Designing a minibinder for a bacterial tautomerase-like protein

How can a helical binder cover nonpolar side chains while satisfying the polar groups around them? This site on a bacterial 4-oxalocrotonate tautomerase-like domain-containing protein poses that problem, with leucine, phenylalanine and valine lying among amides, charges and exposed backbone.

Target sequence: MPITVHATEGVLSGDAEQQVFAELTHAFLNRHQLVGNAFLTPNVIGEINVIPKGKSFAGGKPNDIVVIELKVPSFALATPEQKQGFVADATEIVSRATGGRHPKERIFVNMVHAIDGLWGIAGTTYTNTDLLDAVGRAG

Starting binder, 91 residues: SKKASKKKARKIYKKMKKELERIEKKVNAGEDDEELENELMSLEAMLRVNARKPGHSKEFKEKLQRMLETVKELKERLRAKMARKAAEAAQ

The two are predicted to dock like this:
Amino acid sequence: MPITVHATEGVLSGDAEQQVFAELTHAFLNRHQLVGNAFLTPNVIGEINVIPKGKSFAGGKPNDIVVIELKVPSFALATPEQKQGFVADATEIVSRATGGRHPKERIFVNMVHAIDGLWGIAGTTYTNTDLLDAVGRAG
Amino acid sequence: SKKASKKKARKIYKKMKKELERIEKKVNAGEDDEELENELMSLEAMLRVNARKPGHSKEFKEKLQRMLETVKELKERLRAKMARKAAEAAQ
């Protein structure tokens, strides 16, 4: 499950970037009540991308932004509570990491569900049923 | 601590029960979309893991197991209905 953070240069420090991703990973697992799951934990992956200053826009004008994008199996973040809860968590995590200096109005969270059976790990495709079984077995 | 763990477990149970009741009402009202199935699969994953968790009482694990059976029943009802609709649409 990739979590991608795009942030304008200067919004997050190098130490803050690492902390943000660690907290986002925990928030994702926690919203599913699966913290510590041996299958999911190593498969919540991510990257942090720094947007050069002057190359991010809001309303068509240069501005600093943070975009948190998730691509997840369709049974992940499936309930309204999980969706709202993760969006709130992610926004607070980033806001704290900036010391509140970056406004929440310029923190965006986008979620995309993978088509069933198009989730590949280690050369193997996983259906939602395969993933559910792997999560359930891992405990 | 055991006291903090029991309080957390009760909160998790109440949240899952509320979500299951909402989904069950929709299924009983005839809703049959993939989003409802995905919600049930999410609850199923949570229940399978938490029903086997060390530190939960036997009584609490049995409550989770009963919820898991309800989730599986609702999921199968939805899948059967969607399969019939897909077969009819292909005719």

Nothing here is measured: all structures and effects on binding are computed predictions.

The binder's helix 2 makes most of the starting contacts. In each round, a script mutates the parent, meaning the best design so far. Mutations are always in the binder, and the residues they are said to contact belong to the target.

Round 1. Problem: Do p.Met41Tyr and p.Ser42Asp make the binder less effective? In helix 2, Met41 rests against target Phe75, Asn128 and Leu132, while Ser42 hydrogen-bonds to Gln82 and the Phe75 backbone. Solution: Yes, far less effective in the prediction. No reliable binding arrangement emerges. A rigid ring may fit poorly, or aspartate may fail to replace serine as a hydrogen-bond donor.

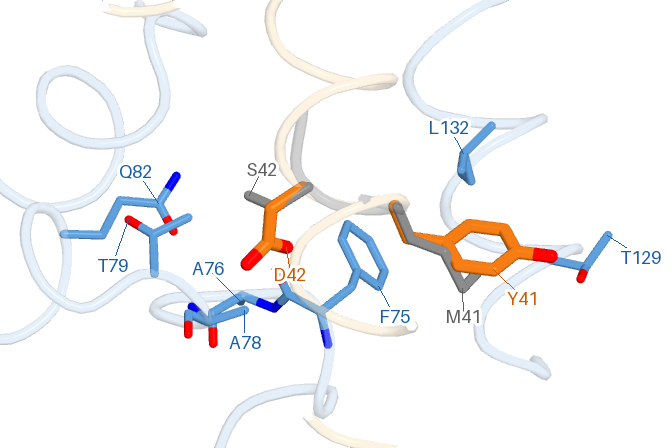
The p.Met41Tyr and p.Ser42Asp variant is laid onto the parent's pose near target Phe75, Gln82 and Leu132, with old side chains gray, new ones orange and target residues blue. These views use one predicted model apiece and draw its polar contacts as dashes; the text counts only contacts that most of the models share.

Round 2. Problem: Do p.Arg48Val and p.Val49Leu improve binding? In helix 2, Arg48 touches target Leu132 and Gly136 and forms a salt bridge with Asp133; Val49 meets Leu34, Val135 and Gly139. Solution: No, predicted binding is much worse. Val48 makes no lasting contact, and Leu49 keeps only Leu34 and Gly139. Binder Asn50 and Arg79 lose hydrogen bonds. Losing arginine's reach and charge may contribute, as may leucine's bulk.

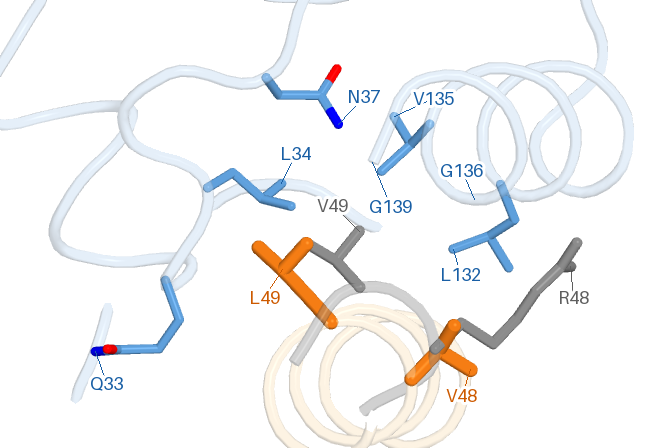
Mutations p.Arg48Val and p.Val49Leu appear with target Leu34, Leu132, Val135 and Gly139.

Round 3. Problem: Do p.Met41Val and p.Glu44Gln hurt or help binding? Met41 spans target Phe75, Asn128 and Leu132; Glu44, a turn along helix 2, also touches Leu132. Solution: They hurt predicted binding. Gln44 retains Leu132, but Val41 reaches only Phe75, and binder Arg48 loses its salt bridge. Valine is probably too short to cover this patch.

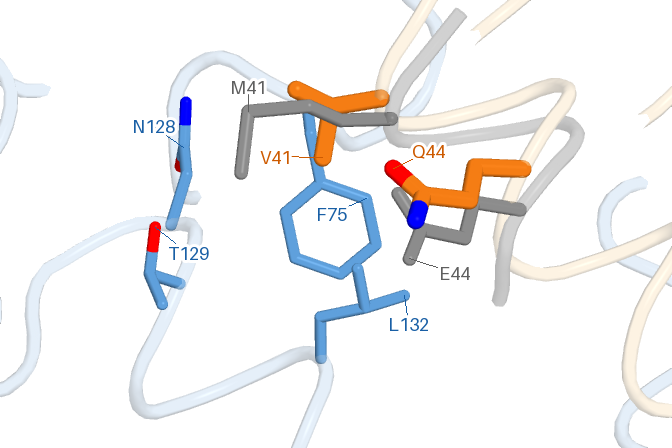
Mutations p.Met41Val and p.Glu44Gln appear with target Phe75, Asn128 and Leu132.

Round 4. Problem: How does the variant with p.Ile12Asn and p.Met67Val stack up against the parent? Ile12 in helix 1 touches target Gln33; Met67 in helix 3 has no persistent target contact. Solution: Ahead on predicted binding, so both mutations carry forward. Asn12 still touches Gln33, and Val67 gains no partner. An amide may suit the polar neighbour, but the contacts do not explain the gain.

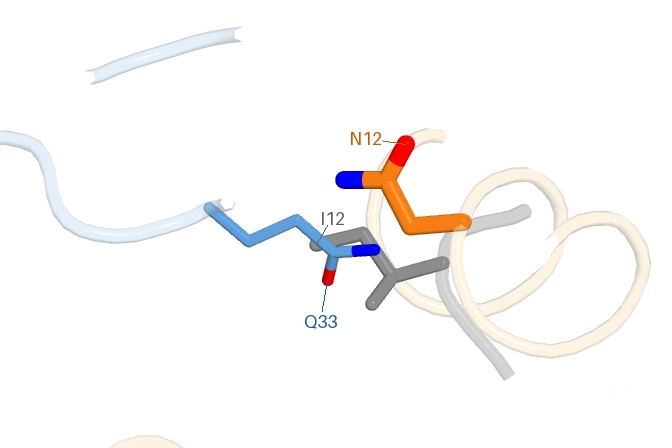
Mutation p.Ile12Asn is shown beside target Gln33.

Round 5. Problem: Do p.Asn38His and p.Glu39Val make the design bind better? In helix 2, Asn38 touches and hydrogen-bonds to target Ser74, while Glu39 lies against Ala78 and Thr79. Solution: No, it is predicted to bind far worse. His38 and Val39 preserve those contacts, leaving the drop unexplained, though valine's low helix propensity could matter.

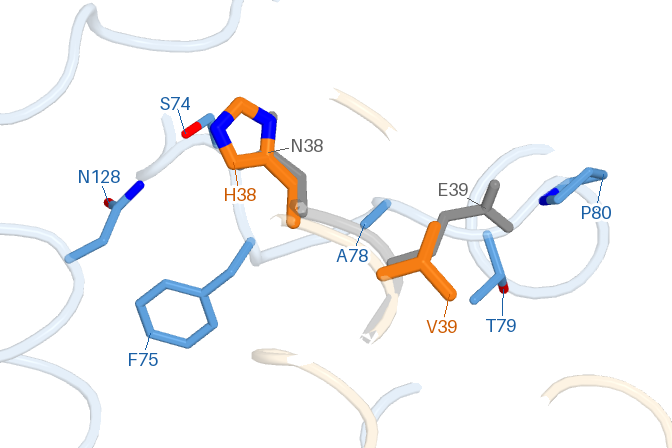
Mutations p.Asn38His and p.Glu39Val appear with target Ser74, Ala78 and Thr79.

Round 6. Problem: Do p.Asn12Leu and p.Met46Gln render the binder less effective? Asn12 touches target Gln33, and Met46 in helix 2 lies against His32 and Gln33. Solution: Yes, modelled binding weakens. Both replacements keep the same partners. Glutamine may replace methionine's nonpolar surface poorly, or leucine may undo a benefit of Asn12.

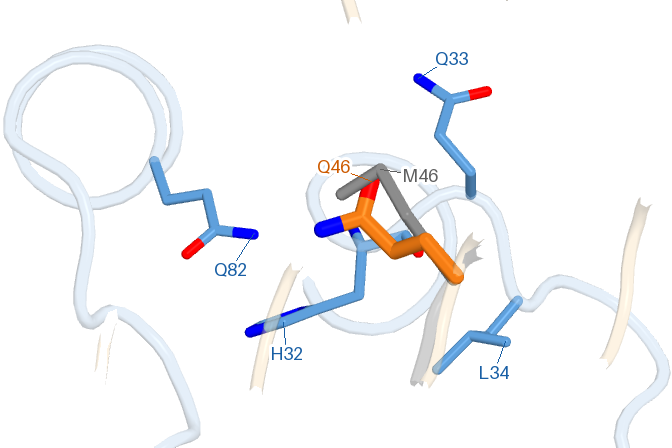
Mutation p.Met46Gln is shown near target His32 and Gln33.

Round 7. Problem: Do p.Met41Glu and p.Ala45Tyr improve binding? Met41 covers target Phe75, Asn128 and Leu132; Ala45 in helix 2 only grazes Leu34, Phe75, Leu132 and Val135. Solution: No, computed binding is much worse. Tyr45 engages Leu34, Phe75 and Leu132, but Glu41 loses Asn128, and binder Glu44 and Arg48 lose Leu132. A carboxylate against nonpolar side chains is probably costly, and tyrosine may crowd its neighbours.

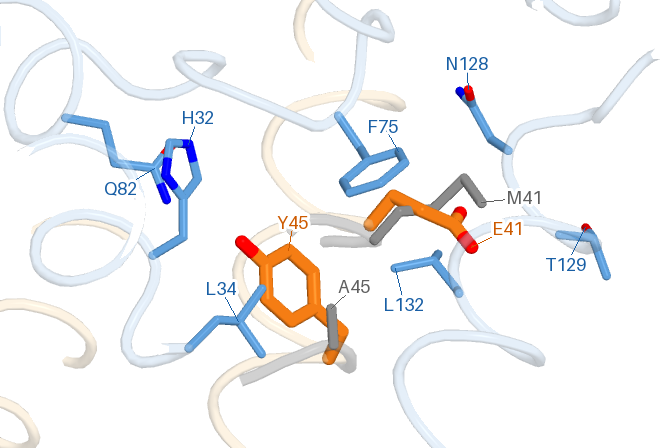
Mutations p.Met41Glu and p.Ala45Tyr appear with target Leu34, Phe75, Asn128 and Leu132.

Round 8. Problem: Do p.Glu19His and p.Met46Ile hurt or help? Glu19 in helix 1 sits near the similarly charged target Glu81; Met46 touches His32 and Gln33. Solution: They hurt predicted binding. His19 contacts Glu81 and binder Arg22 gains a salt bridge there. Ile46 keeps its partners, but binder Met41 loses Phe75. Branched isoleucine may shift the helix enough to outweigh any relief of repulsion.

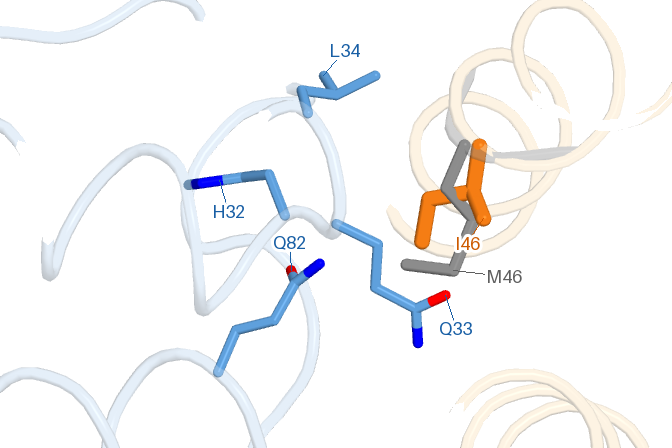
Mutation p.Met46Ile is shown near target His32 and Gln33.

Round 9. Problem: How does the variant with p.Arg22Tyr and p.Glu39Asp compare with the parent? Arg22 in helix 1 leans on target Pro80, and Glu39 on Ala78 and Thr79. Solution: Far behind on predicted binding. Its placement is too uncertain to read contacts. Both mutations replace long, flexible side chains, which may follow this stretch of target better.

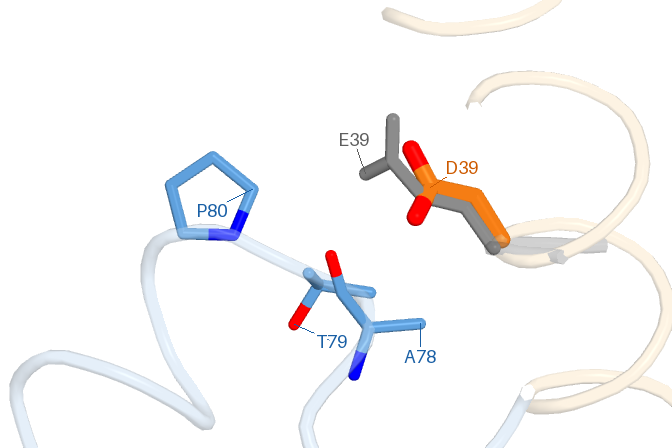
Mutation p.Glu39Asp is shown with target Ala78, Thr79 and Pro80.

Round 10. Problem: Do p.Asn12Glu and p.Met46Arg make the design bind better? Both original residues touch target Gln33, and Met46 also meets His32. Solution: No, predicted binding falls sharply. Those contacts persist, but binder Arg22 loses Pro80, and binder Glu44 and Arg48 lose Leu132. Accommodating the new charges may disturb the wider interface.

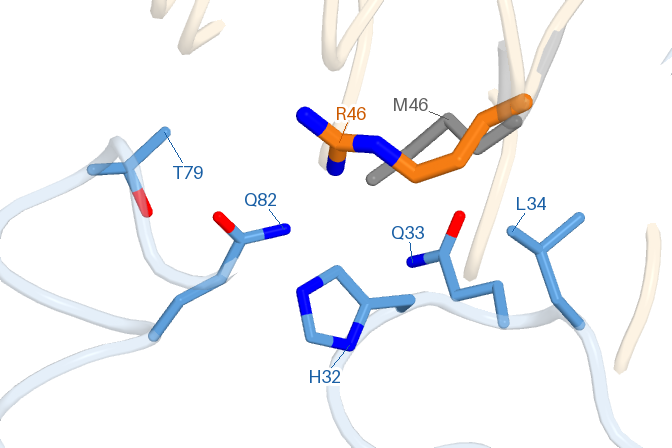
Mutation p.Met46Arg is shown near target His32, Gln33 and Gln82.

Round 11. Problem: Do p.Glu44Gln and p.Val49Lys leave the binder less effective? Glu44 touches target Leu132, while Val49 nestles among Leu34, Val135 and Gly139. Solution: Yes, far less effective as modelled. Gln44 keeps Leu132. Lys49 hydrogen-bonds to the Gly139 backbone but loses Val135, and binder Arg48 loses its salt bridge. This largely nonpolar spot probably prefers a compact, uncharged residue.

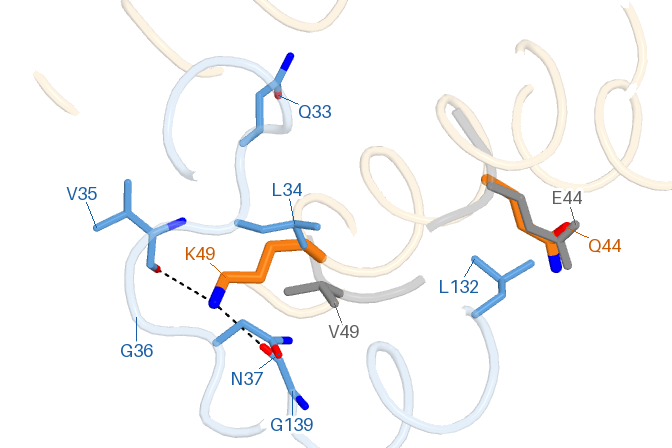
Mutations p.Glu44Gln and p.Val49Lys appear with target Leu34, Leu132 and Gly139.

Round 12. Problem: Do p.Glu44Gln and p.Arg52Leu improve binding? Glu44 contacts target Leu132; Arg52 in helix 2 hydrogen-bonds to the Gly136 backbone. Solution: No, they worsen predicted binding. Gln44 retains Leu132, Leu52 merely brushes Gly136, and binder Met41 loses Phe75. Leucine's side chain cannot donate a hydrogen bond, which likely contributes.

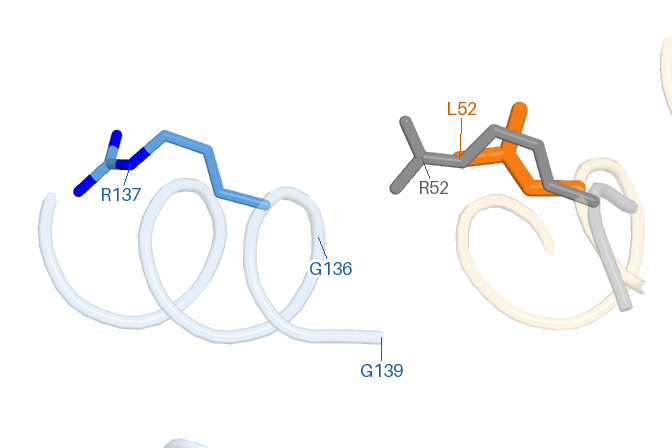
Mutation p.Arg52Leu is shown with target Gly136, Arg137 and Gly139.

Round 13. Problem: Do p.Glu39His and p.Glu44Trp hurt or help? Glu39 rests on target Ala78 and Thr79, and Glu44 on Leu132. Solution: They greatly hurt predicted binding. No dependable complex emerges to show why. Ring bulk or the loss of negative charge could be responsible.

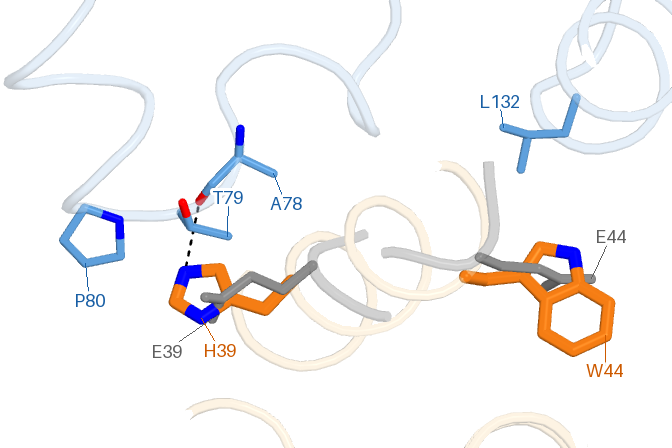
Mutations p.Glu39His and p.Glu44Trp appear with target Ala78, Thr79 and Leu132.

Round 14. Problem: Where does the variant with p.Asn38Asp and p.Glu39Leu stand against the parent? Asn38 hydrogen-bonds to target Ser74; Glu39 touches Ala78 and Thr79. Solution: Far behind on computed binding. Those contacts survive and Asp38 adds Phe75, though binder Arg22 loses Pro80. The contacts explain little. Since leucine favors helices, helix propensity at position 39 cannot account for every loss involving it.

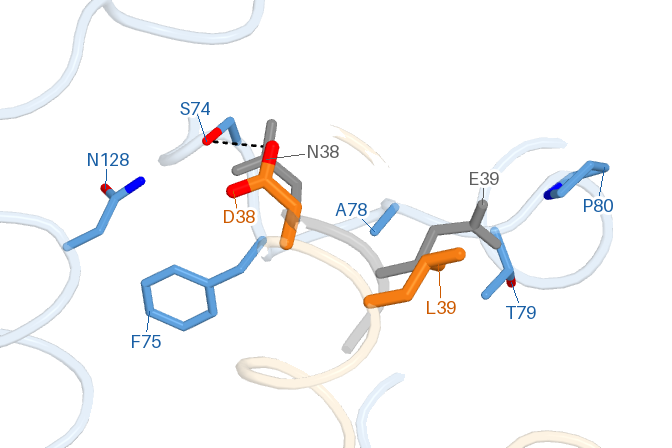
Mutations p.Asn38Asp and p.Glu39Leu appear with target Ser74, Phe75, Ala78 and Thr79.

Round 15. Problem: Do p.Met16Asn and p.Ala45Leu make the design bind better? Met16 in helix 1 has no lasting target contact; Ala45 only grazes target Leu34, Phe75, Leu132 and Val135. Solution: Yes, predicted binding goes up, and both mutations join the parent. Asn16 hydrogen-bonds to Gln33, while Leu45 settles against Phe75, Leu132 and Val135, although binder Val49 loses Val135. Leucine plausibly fills nonpolar space that alanine leaves empty, but either mutation could supply the gain.

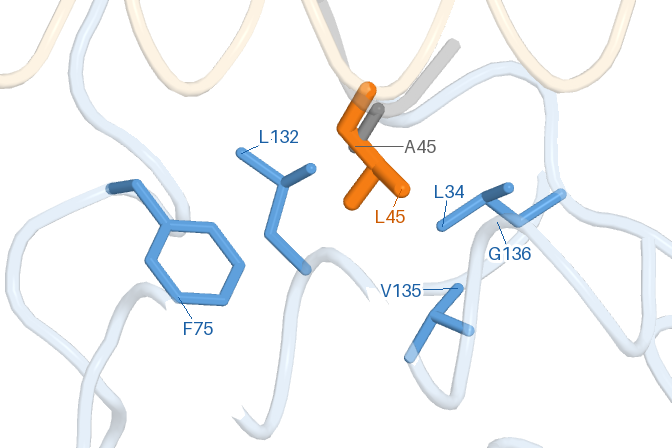
Mutation p.Ala45Leu is shown among target Leu34, Phe75, Leu132 and Val135.

Round 16. Problem: Do p.Asn12Gln and p.Arg52Leu make the binder less effective? Asn12 touches target Gln33; Arg52 now lies against Arg137 and hydrogen-bonds to its backbone and that of Gly136. Solution: Yes, binding is expected to weaken. Gln12 keeps Gln33, but Leu52 only skims Gly136. As in round 12, lost backbone hydrogen bonding is a likely cause.

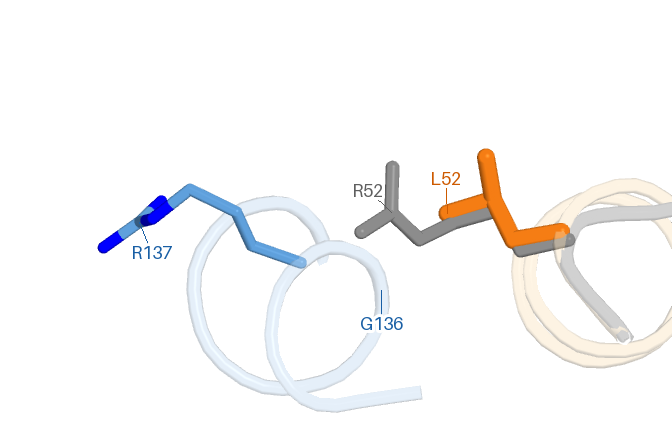
Mutation p.Arg52Leu is shown beside target Gly136 and Arg137.

Round 17. Problem: Do p.Glu19Ser and p.Glu35Lys improve binding? Glu19 sits near target Glu81, and Glu35 in helix 2 lightly contacts Lys83. Solution: No, the prediction is roughly neutral, so the parent stays. Ser19 scarcely reaches Glu81, and Lys35 has no regular partner. Binder Arg22 gains a salt bridge with Glu81 while binder Glu39 approaches that same negative charge, so the effects may cancel.

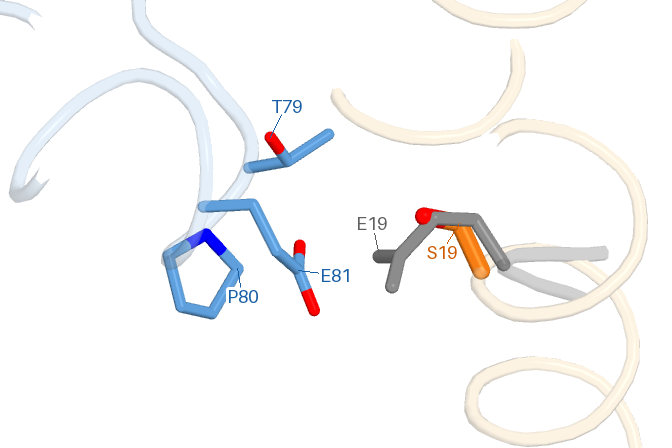
Mutation p.Glu19Ser is shown with target Thr79, Pro80 and Glu81.

The best design comes from round 15 and carries p.Ile12Asn, p.Met16Asn, p.Ala45Leu and p.Met67Val. Its predicted binding is far better than the starting design's, and its interface is modelled with confidence.

Final sequence: SKKASKKKARKNYKKNKKELERIEKKVNAGEDDEELENELMSLELMLRVNARKPGHSKEFKEKLQRVLETVKELKERLRAKMARKAAEAAQ

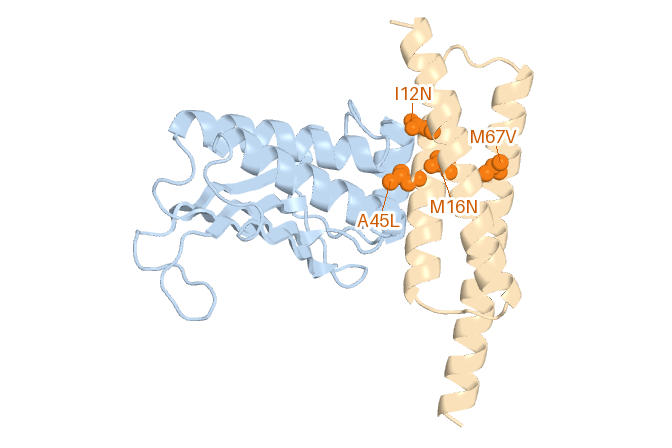
The final complex has the target in pale blue and the binder in pale orange, with side chains that differ from the start as orange spheres.

What does this target want? Because the mutations come in pairs, preferences at single positions remain inferences. The predictions favor a nonpolar core on binder helix 2: long, flexible Met41 and aliphatic Leu45 over target Phe75 and Leu132, Met46 against His32 and Gln33, and compact Val49 beside Leu34.

Around that core, they favor polar side chains with suitable reach. Binder Asn38 and Ser42 hydrogen-bond to the target loop at Ser74 and Phe75, while binder Asn12 and Asn16 offer small amides to target Gln33. Binder Arg48 pairs with target Asp133, and binder Arg52 reaches the backbone of Gly136 and Arg137. Binder Glu39 also appears worth keeping, since every variant replacing it fares far worse.

The predictions discourage new charges in the core, shortening binder Met41, enlarging Val49, adding aromatic rings along helix 2's contact face, and trading its contacting arginines for nonpolar residues.